# Recognition of a Bacillota thioredoxin by an antibody Fv

The target was a thioredoxin from Bacillota, a member of a family of small proteins known for thiol–disulfide exchange. The site spanned helical surfaces and neighbouring strands and loops, where hydrophobic side chains lay among charged ones.

Target sequence: MDNFEEIHNIEEYKTVIQTRCIILFTANWCPDCMFIKPFIGDVAKNNPEFKYYMINRDLMIDLCKELDIMGIPSFVAYDHGLEIGRFVSKLRKTREEIEKFIESVK

Starting Fv: VH: EVQLQQSGAELVKPGASVKLSCTASGFIFDFRFIHWVKQRPEQGLEWIGRINLVLGDTKYDPKFQGKATITADTSSNAAYLQLSSLTSEDTAVYFCARFLAPRDYWGQGTLVTVSS VL: DIVLTQSPASLAVSLGQRATISCRASESFSSGRVSLMHWYQQKPGQPPKLLIYRVSELASGIPTRFSGSGSRTDFTLTINPVEADDVATYYCQQRSSYSVAFGGGTKLEIK

The two are predicted to dock like this:
Amino acid sequence: MDNFEEIHNIEEYKTVIQTRCIILFTANWCPDCMFIKPFIGDVAKNNPEFKYYMINRDLMIDLCKELDIMGIPSFVAYDHGLEIGRFVSKLRKTREEIEKFIESVK
Amino acid sequence: EVQLQQSGAELVKPGASVKLSCTASGFIFDFRFIHWVKQRPEQGLEWIGRINLVLGDTKYDPKFQGKATITADTSSNAAYLQLSSLTSEDTAVYFCARFLAPRDYWGQGTLVTVSS
Amino acid sequence: DIVLTQSPASLAVSLGQRATISCRASESFSSGRVSLMHWYQQKPGQPPKLLIYRVSELASGIPTRFSGSGSRTDFTLTINPVEADDVATYYCQQRSSYSVAFGGGTKLEIK
């Protein structure tokens, strides 16, 4: 995904959440994740206040359980190690909904 | 299941020091922060301070500067609260906690009694 | 540092009625637009239990009769309807990356 840097392990996760960032939880097999792929890079580009990362849920399943990530694609926002918002559900997410979430945590 | 297990009750004399422990069990990942909270009998909650388990730095409420020292041992998944120069005002229950939305984890509390 | 002032210090409410607890911060703190204001319930002999996080979000397992609202320096916990199990002390809490503050507490009783 354009403008999203992939996180591969828990140590990278711990480091990136020290910054003001948004993490996308996704998977390669996920149709709803494919739905956002055409536009999510532009959403990140248009909201440069955050750094953008992605996590493959299947590679980091224990972290996802710890964070109570109950569906994908899902978004969690951080600032200085604190979670400042989440948009977590099993439902497909539209561009408008994702932009509203980002606006709510700016 | 994440659980924070605290060390047992302490009965100590004025002027002494005590070191309390808080150990995570069932925890798969490092805590982001471990916080310590004081509650005197029939009183409210007072934040003592926290340690950032990732960066290793600590922060304290000014009231506890010089009184409290927070440390951690990540290899044993434990955090510690040391209280020095104990007085009767240090008699309280001390909690460790992990503040993580949408769910917190709190230890059961450790009673410290400073007997004159 | 931030000082949180709760009011009232205690309140008695009939079963089925609304209880309202206020928390005022000495200064506003936020990450962008987000206020890190939380609400806890504590019963005697137990650690505090998270009810509401980030002003208005229900914690896991908390019934919808608990709600939170507010912004900047003024925040409210509402319990509607009050049930017998709600007898407890309630605390507001504000977090930042550098510090945490608790309100002085509000004791709720059934009259």
């Amino acid at each position: 995904m354009d403008n999203f840097e992939e996180i591969h392990n828990i140590e990278e996760y711990k480091t990136v959440i020290q910054t003001r960032c948004i993490i996308l939880f996704t998977a390669n097999w996920c149709p709803d994740c494919m739905f956002i792929k055409p536009f999510i890079g532009d959403v990140a580009k248009n909201n440069p206040e955050f750094k953008y990362y992605m996590i493959n849920r299947d590679l980091m399943i224990d972290l996802c359980k710890e964070l109570d990530i109950m569906g994908i694609p899902s978004f969690v926002a951080y600032d200085h190690g604190l979670e400042i918002g989440r948009f977590v559900s099993k439902l497909r997410k539209t561009r408008e909904e994702i932009e509203k979430f980002i606006e709510s945590v700016k | 299941e994440v659980q924070l297990q605290q060390s047992g009750a302490e009965l100590v004399k004025p002027g002494a020091s005590v070191k309390l422990s808080c150990t995570a069990s069932g925890f798969i990942f490092d805590f982001r922060f471990i916080h310590w909270v004081k509650q005197r009998p029939e009183q409210g909650l007072e934040w003592i301070g926290r340690i950032n388990l990732v960066l290793g730095d600590t922060k304290y409420d000014p009231k506890f500067q010089g009184k409290a020292t927070i440390t951690a041992d990540t290899s044993s998944n434990a955090a510690y609260l040391q209280l020095s120069s104990l007085t009767s005002e240090d008699t309280a229950v001390y909690f460790c906690a992990r503040f993580l939305a949408p769910r917190d984890y709190w230890g059961q509390g450790t009673l410290v009694t400073v007997s004159s | 540092d931030i000082v949180l002032t709760q009011s009232p210090a205690s309140l008695a409410v009939s079963l089925g009625q609304r209880a309202t607890i206020s928390c005022r911060a000495s200064e506003s703190f936020s990450s962008g637009r987000v206020s890190l204001m939380h609400w806890y319930q504590q019963k005697p002999g137990q650690p505090p239990k998270l009810l509401i996080y980030r002003v208005s979000e229900l914690a896991s397992g908390i019934p919808t009769r608990f709600s939170g609202s507010g912004s900047r320096t003024d925040f409210t916990l509402t319990i509607n309807p009050v049930e017998a199990d709600d007898v407890a002390t309630y605390y507001c809490q504000q977090r930042s990356s550098y510090s945490v503050a608790f309100g002085g507490g509000t004791k709720l009783e059934i009259k």

All structures and effects on binding came from computational prediction, and none was measured. Numbering is sequential along each chain. Antibody residues are marked VH or VL, and unmarked residues belong to the target. Each design was compared with the baseline, the best design up to that point.

## 1. VH Arg32→Ser, Phe33→Ala, Asn52→His and VL Ser31→Arg

In CDR-H1, VH Arg32 lay against Ile17 and hydrogen-bonded to the Gly81 backbone, while VH Phe33 covered Gly81 and Leu82. VH Asn52 grazed Gln18, and VL Ser31 hydrogen-bonded to Arg20 and Asp79. Predicted binding was far weaker, and the starting Fv remained the baseline. No reliable complex emerged. Lost packing or an arginine placed near Arg20 could have contributed, but the replacements were not separated.

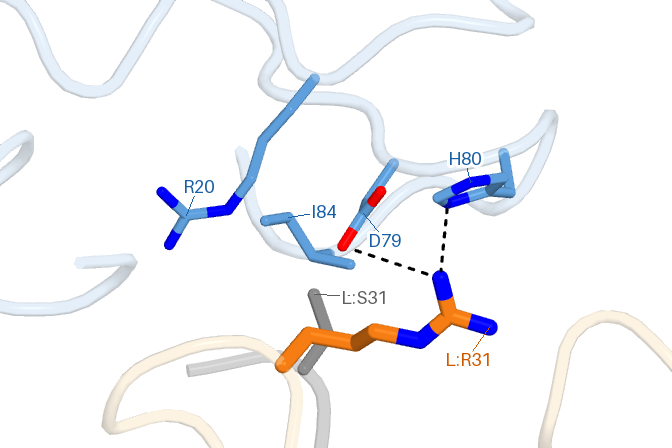
VL Ser31→Arg near Arg20, Asp79, His80 and Ile84, with the old side chain gray, the new one orange and target residues blue. Dashes in these pictures mark polar contacts in a single prediction; the discussion ignores those that don't recur across predictions.

## 2. VH Phe99→Leu and VL Ser96→Thr

VH Phe99 in CDR-H3 had no persistent target contact, and VL Ser96 in CDR-L3 only brushed Leu82. The pair was predicted to be beneficial and entered the baseline. Neither new residue gained a contact. Elsewhere, VL Arg54 was no longer close to the like-charged Arg86, so any benefit may have been indirect.

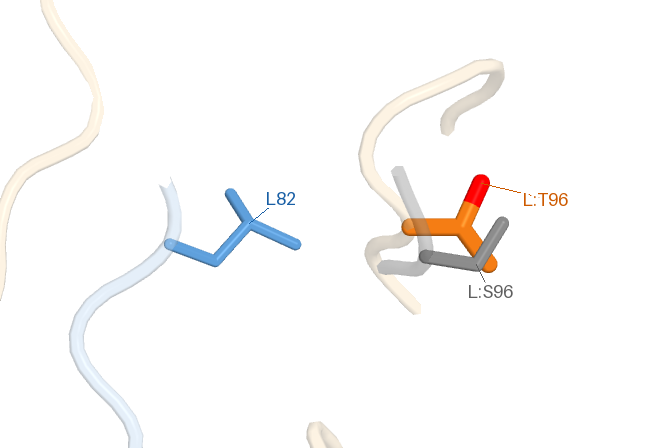
VL Ser96→Thr beside Leu82.

## 3. VL Arg54→Lys

This CDR-L2 arginine formed a salt bridge with Glu83, hydrogen-bonded to its backbone and rested on Ile84. The design was predicted to bind more tightly and became the baseline. Lysine merely skimmed Ile84, Gly85 and Arg86, while VL Leu36 gained packing on Ile84. With the Glu83 interactions gone, the contacts did not readily explain the gain.

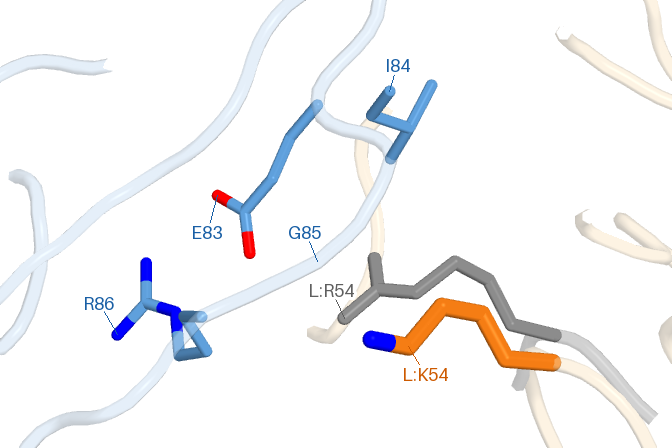
VL Arg54→Lys alongside Glu83, Ile84, Gly85 and Arg86.

## 4. VL Val34→Ala

VL Val34 in CDR-L1 packed against Val105. Its replacement was predicted to be strongly deleterious and was discarded. Alanine made only glancing contacts, and VL Ser31 lost its hydrogen bond to Arg20 and its packing on Asp79. The branched side chain probably both filled a hydrophobic patch and steadied the loop.

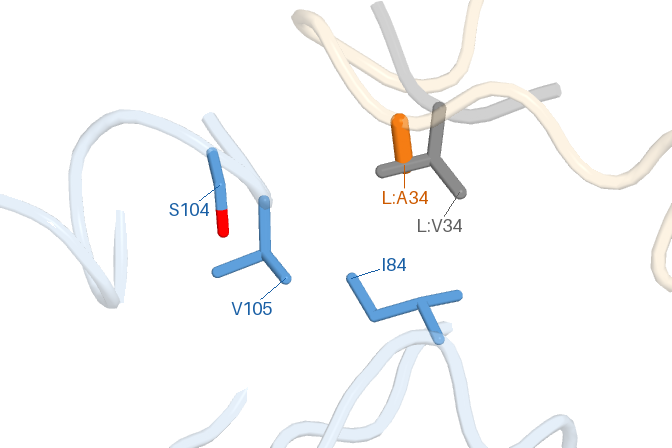
VL Val34→Ala near Ile84, Ser104 and Val105.

## 5. VL Leu36→Ala and Thr96→Lys

VL Leu36 lay across the strand residues Leu82 and Ile84, and VL Thr96 lightly touched Leu82. Predicted binding was much weaker, so the baseline stood. The Fv could not be placed with confidence. Either removing hydrophobic bulk or bringing a charge toward Leu82 might have disturbed this nonpolar patch.

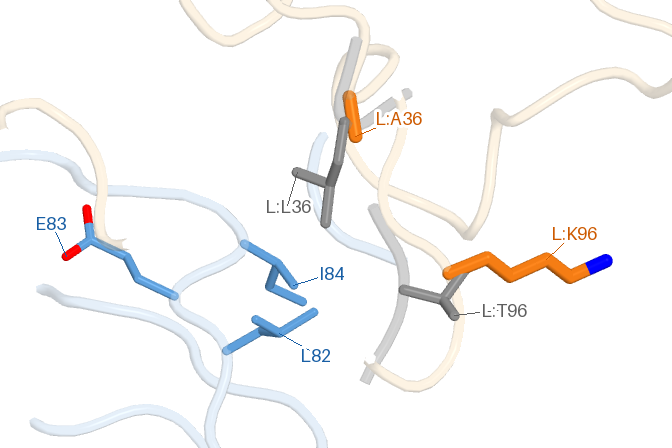
VL Leu36→Ala and Thr96→Lys, laid onto the earlier design's pose, with Leu82, Glu83 and Ile84.

## 6. VH Phe29→Tyr and VL Lys54→Glu

VH Phe29 nestled against the helical residues Ile10, Leu63 and Glu66, while VL Lys54 skimmed Ile84 through Arg86. The design was predicted to bind far more weakly and was dropped. Its binding mode was uncertain. The added hydroxyl may have suited a largely hydrophobic spot poorly, or the new carboxylate may have been repelled by Glu83.

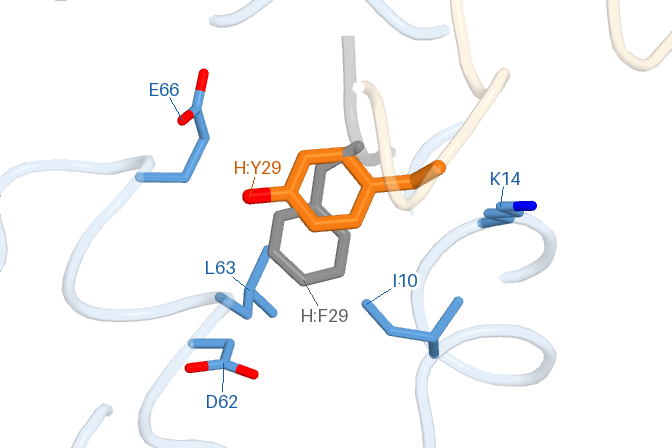
VH Phe29→Tyr among Ile10, Lys14, Asp62, Leu63 and Glu66.

## 7. VH Phe31→Leu

In this baseline, VH Phe31 made no lasting contact with the target. Predicted binding was stronger with leucine, which was carried forward. It settled against Ile10, Tyr13, Lys14 and Leu63, and VH Ile28 gained packing on Glu66. A smaller, more flexible hydrophobe apparently fitted between these helices better than a rigid ring.

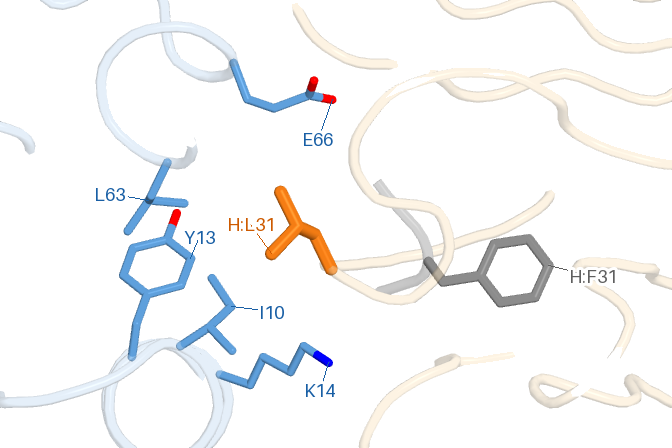
VH Phe31→Leu among Ile10, Tyr13, Lys14, Leu63 and Glu66.

## 8. VL Val34→Ala with VH Leu31 present

VL Val34 still rested on Val105. The replacement was predicted to be deleterious, though less severely than in design 4, and valine stayed. Alanine held no stable contact, and VL Ser31 let go of Arg20 and Asp79. This repeated disturbance supported the inference that valine helped position CDR-L1.

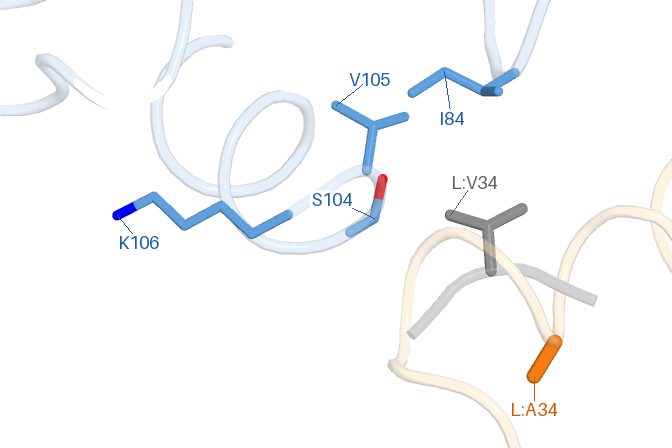
VL Val34→Ala near Ile84, Ser104, Val105 and Lys106.

## 9. VH Leu53→Val, Leu100→Ser and VL Lys54→Arg, Val100→Ala

Of these residues, only VL Lys54 regularly reached the target, lightly touching Ile84 through Arg86. The combination was predicted to be beneficial and became the baseline. VL Arg54 recovered the Glu83 salt bridge and Ile84 packing, and hydrogen-bonded to both backbones. The other new residues stayed out of contact. Arginine could not be credited alone, particularly as lysine had been favored in design 3.

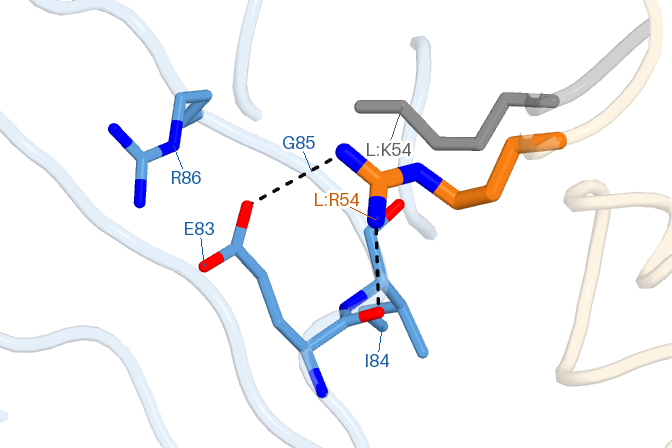
VL Lys54→Arg alongside Glu83, Ile84, Gly85 and Arg86.

## 10. VH Phe33→Ile

The VH Phe33 ring covered Gly81 and Leu82 where loop met strand. Predicted binding was far weaker with isoleucine, and phenylalanine was retained. Isoleucine scarcely reached Leu82, and VH Leu31 lost its packing on Leu63 and Glu66. Glycine leaves the backbone exposed, and a flat ring probably lay on it better than a branched chain.

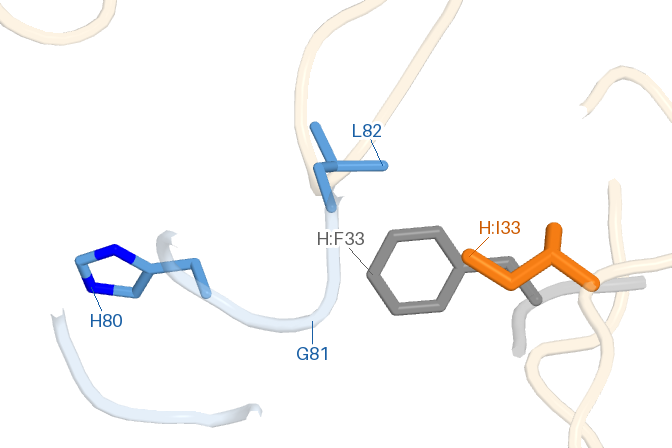
VH Phe33→Ile beside His80, Gly81 and Leu82.

## 11. VH Leu55→Asn

VH Leu55 in CDR-H2 leaned on Gln18. The design was predicted to bind much more weakly and was set aside. Asparagine, similar in size but polar, kept only a faint contact. Despite its amide tip, Gln18 seemed to serve here as a packing surface for a nonpolar partner.

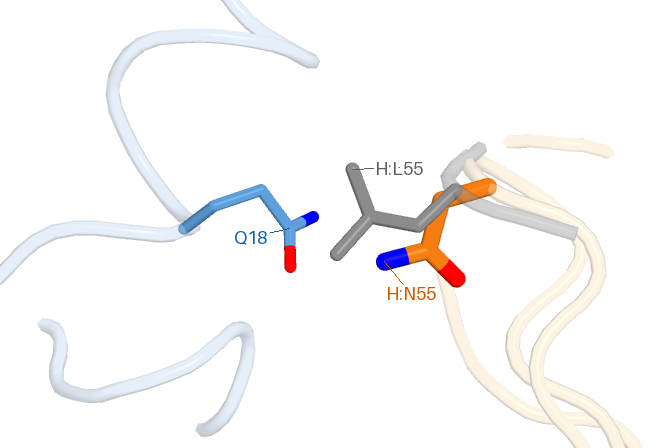
VH Leu55→Asn beside Gln18.

## 12. VH Arg32→Tyr

By this stage VH Arg32 hydrogen-bonded to Tyr13. The replacement was predicted to be beneficial and joined the baseline. Tyrosine packed against Glu66 and hydrogen-bonded to it, although VH Leu31 lost contact with Leu63 and Glu66. A ring bearing a hydroxyl plausibly suited both the aliphatic stem and the carboxylate of the glutamate.

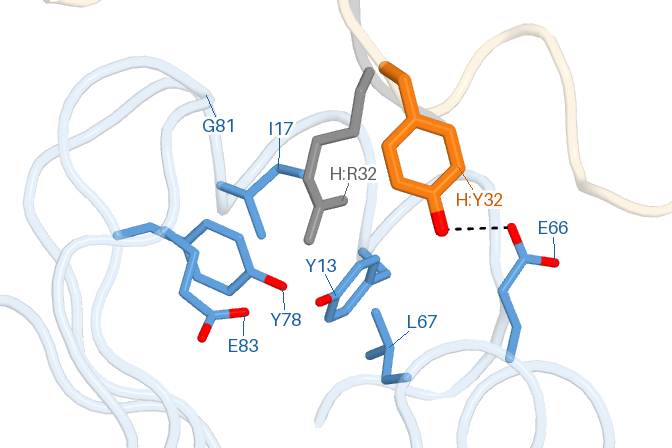
VH Arg32→Tyr with Tyr13, Ile17, Glu66, Tyr78, Gly81 and Glu83.

## 13. VH Leu31→Phe

VH Leu31 now packed on Tyr13. Restoring phenylalanine was predicted to be strongly deleterious, so leucine remained. The ring touched Ile10, Tyr13, Lys14, Leu63 and Glu66, but VH Pro102 lost its packing on Arg86. Broader local contact did not help, perhaps because the extra bulk shifted the rest of the Fv.

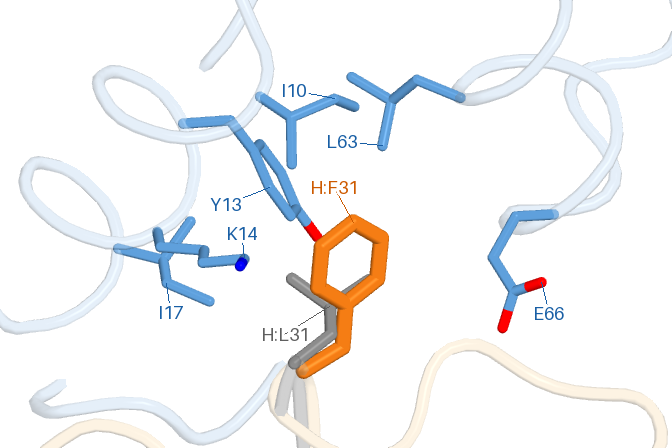
VH Leu31→Phe among Ile10, Tyr13, Lys14, Ile17, Leu63 and Glu66.

## 14. VH Ile28→Asp and VL Ser31→Gly

VH Ile28 packed on Glu66 and hydrogen-bonded to it through the backbone. VL Ser31 both hydrogen-bonded to and packed against Asp79. Predicted binding was much weaker, and neither replacement was kept. Aspartate abandoned Glu66 for a salt bridge with Lys14, glycine lost Asp79, and the bridge from VL Arg33 to Glu103 disappeared. The new ion pair apparently could not offset these losses, though either replacement might have been responsible.

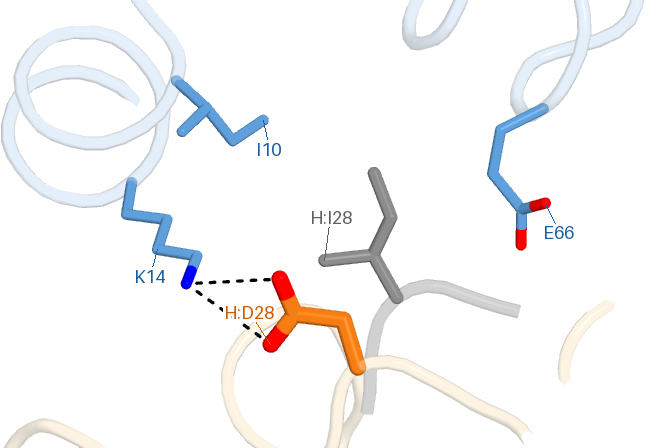
VH Ile28→Asp near Ile10, Lys14 and Glu66.

## 15. VH Ile28→Val

This design shortened the residue that held Glu66 by packing and a backbone hydrogen bond. It was predicted to be neutral, leaving the baseline unchanged. Valine preserved both interactions and also touched Ile10, suggesting that the extra carbon of isoleucine was dispensable.

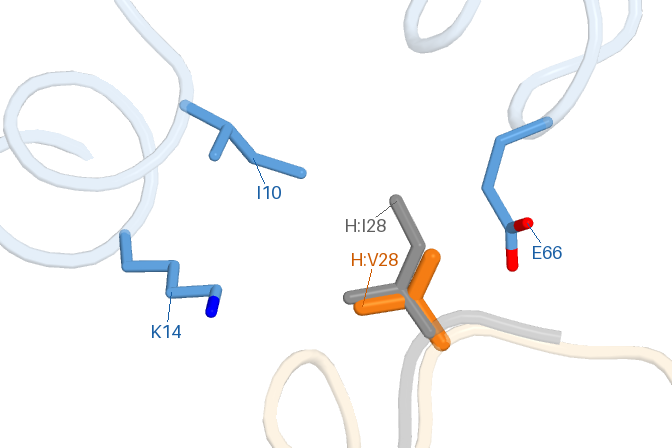
VH Ile28→Val near Ile10, Lys14 and Glu66.

## 16. VH Ile28→Thr

Here the same isoleucine, lying against Glu66, gave way to a polar branched residue. Predicted binding was about the same, and isoleucine stayed. Threonine kept the backbone hydrogen bond and exchanged packing for a side-chain hydrogen bond to Glu66, seemingly an even trade.

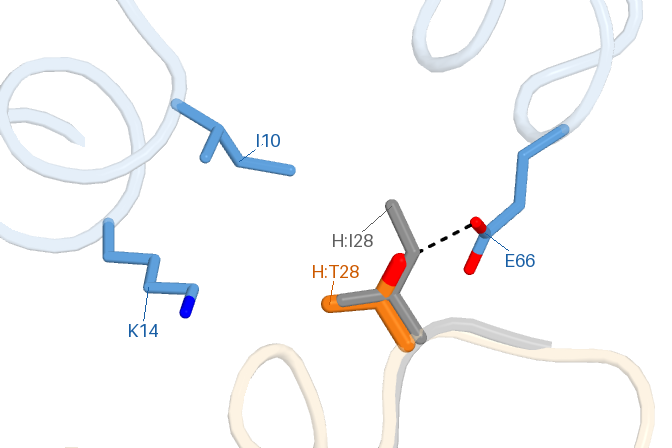
VH Ile28→Thr near Ile10, Lys14 and Glu66.

## 17. VH Phe27→Leu and Leu31→Tyr

VH Phe27 only grazed Glu66, and VH Leu31 rested on Tyr13. The design was predicted to bind far more weakly and was not adopted. VH Leu27 reached Asp62, and VH Tyr31 contacted Tyr13, Lys14 and Leu63. However, VH Ile28 and VH Tyr32 lost their hydrogen bonds to Glu66. The result agreed with the poor showing of an aromatic at VH 31, but the effect of VH Leu27 was not isolated.

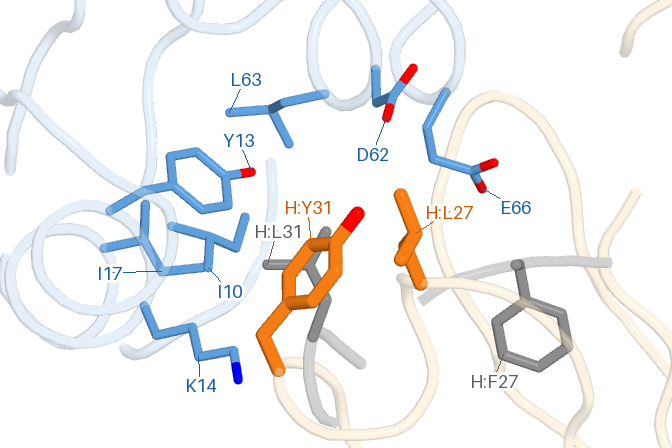
VH Leu31→Tyr and Phe27→Leu with Ile10, Tyr13, Lys14, Asp62, Leu63 and Glu66.

## What the predictions favored

Design 12 was the best overall, with a confidently modelled interface and far stronger predicted binding than the starting Fv. It carried VH Phe31→Leu, Arg32→Tyr, Leu53→Val, Phe99→Leu and Leu100→Ser, together with VL Ser96→Thr and Val100→Ala.

Final Fv: VH: EVQLQQSGAELVKPGASVKLSCTASGFIFDLYFIHWVKQRPEQGLEWIGRINVVLGDTKYDPKFQGKATITADTSSNAAYLQLSSLTSEDTAVYFCARLSAPRDYWGQGTLVTVSS VL: DIVLTQSPASLAVSLGQRATISCRASESFSSGRVSLMHWYQQKPGQPPKLLIYRVSELASGIPTRFSGSGSRTDFTLTINPVEADDVATYYCQQRTSYSAAFGGGTKLEIK

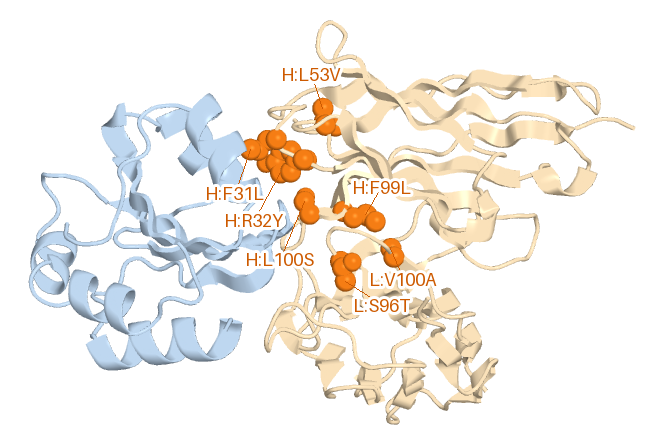
The final complex, with the target pale blue, the Fv pale orange and side chains that differ from the start shown as orange spheres.

On the helical side, the predictions favored leucine at VH 31 against Tyr13, a nonpolar leucine at VH 55 against Gln18, and tyrosine at VH 32 against Glu66. That glutamate also bound the backbone of VH 28, where isoleucine, valine and threonine served about equally. Salt bridges from VH Asp30 to Lys14, VH Arg98 to Glu66 and VH Arg103 to Asp68 were present but never tested by replacement.

Around the strands and the C-terminal end, the predictions favored an aromatic ring at VH 33 over Gly81 and valine at VL 34 against Ile84 and Val105. VL Leu36 on Leu82 and VL Ser31 on Asp79 appeared worth keeping, although they were altered only in combinations. VL Arg33 paired with Glu103, and either lysine or arginine worked at VL 54 near Glu83, depending on the background.

The clearest changes to avoid were an aromatic at VH 31, isoleucine in place of the ring at VH 33, asparagine at VH 55 and truncation of VL 34. Acidic residues at VH 28 or VL 54 and basic ones at VL 31 or VL 96 were also suspect, though each accompanied other replacements. Overall, the predictions favored side chains that fitted their own patch while preserving contacts elsewhere.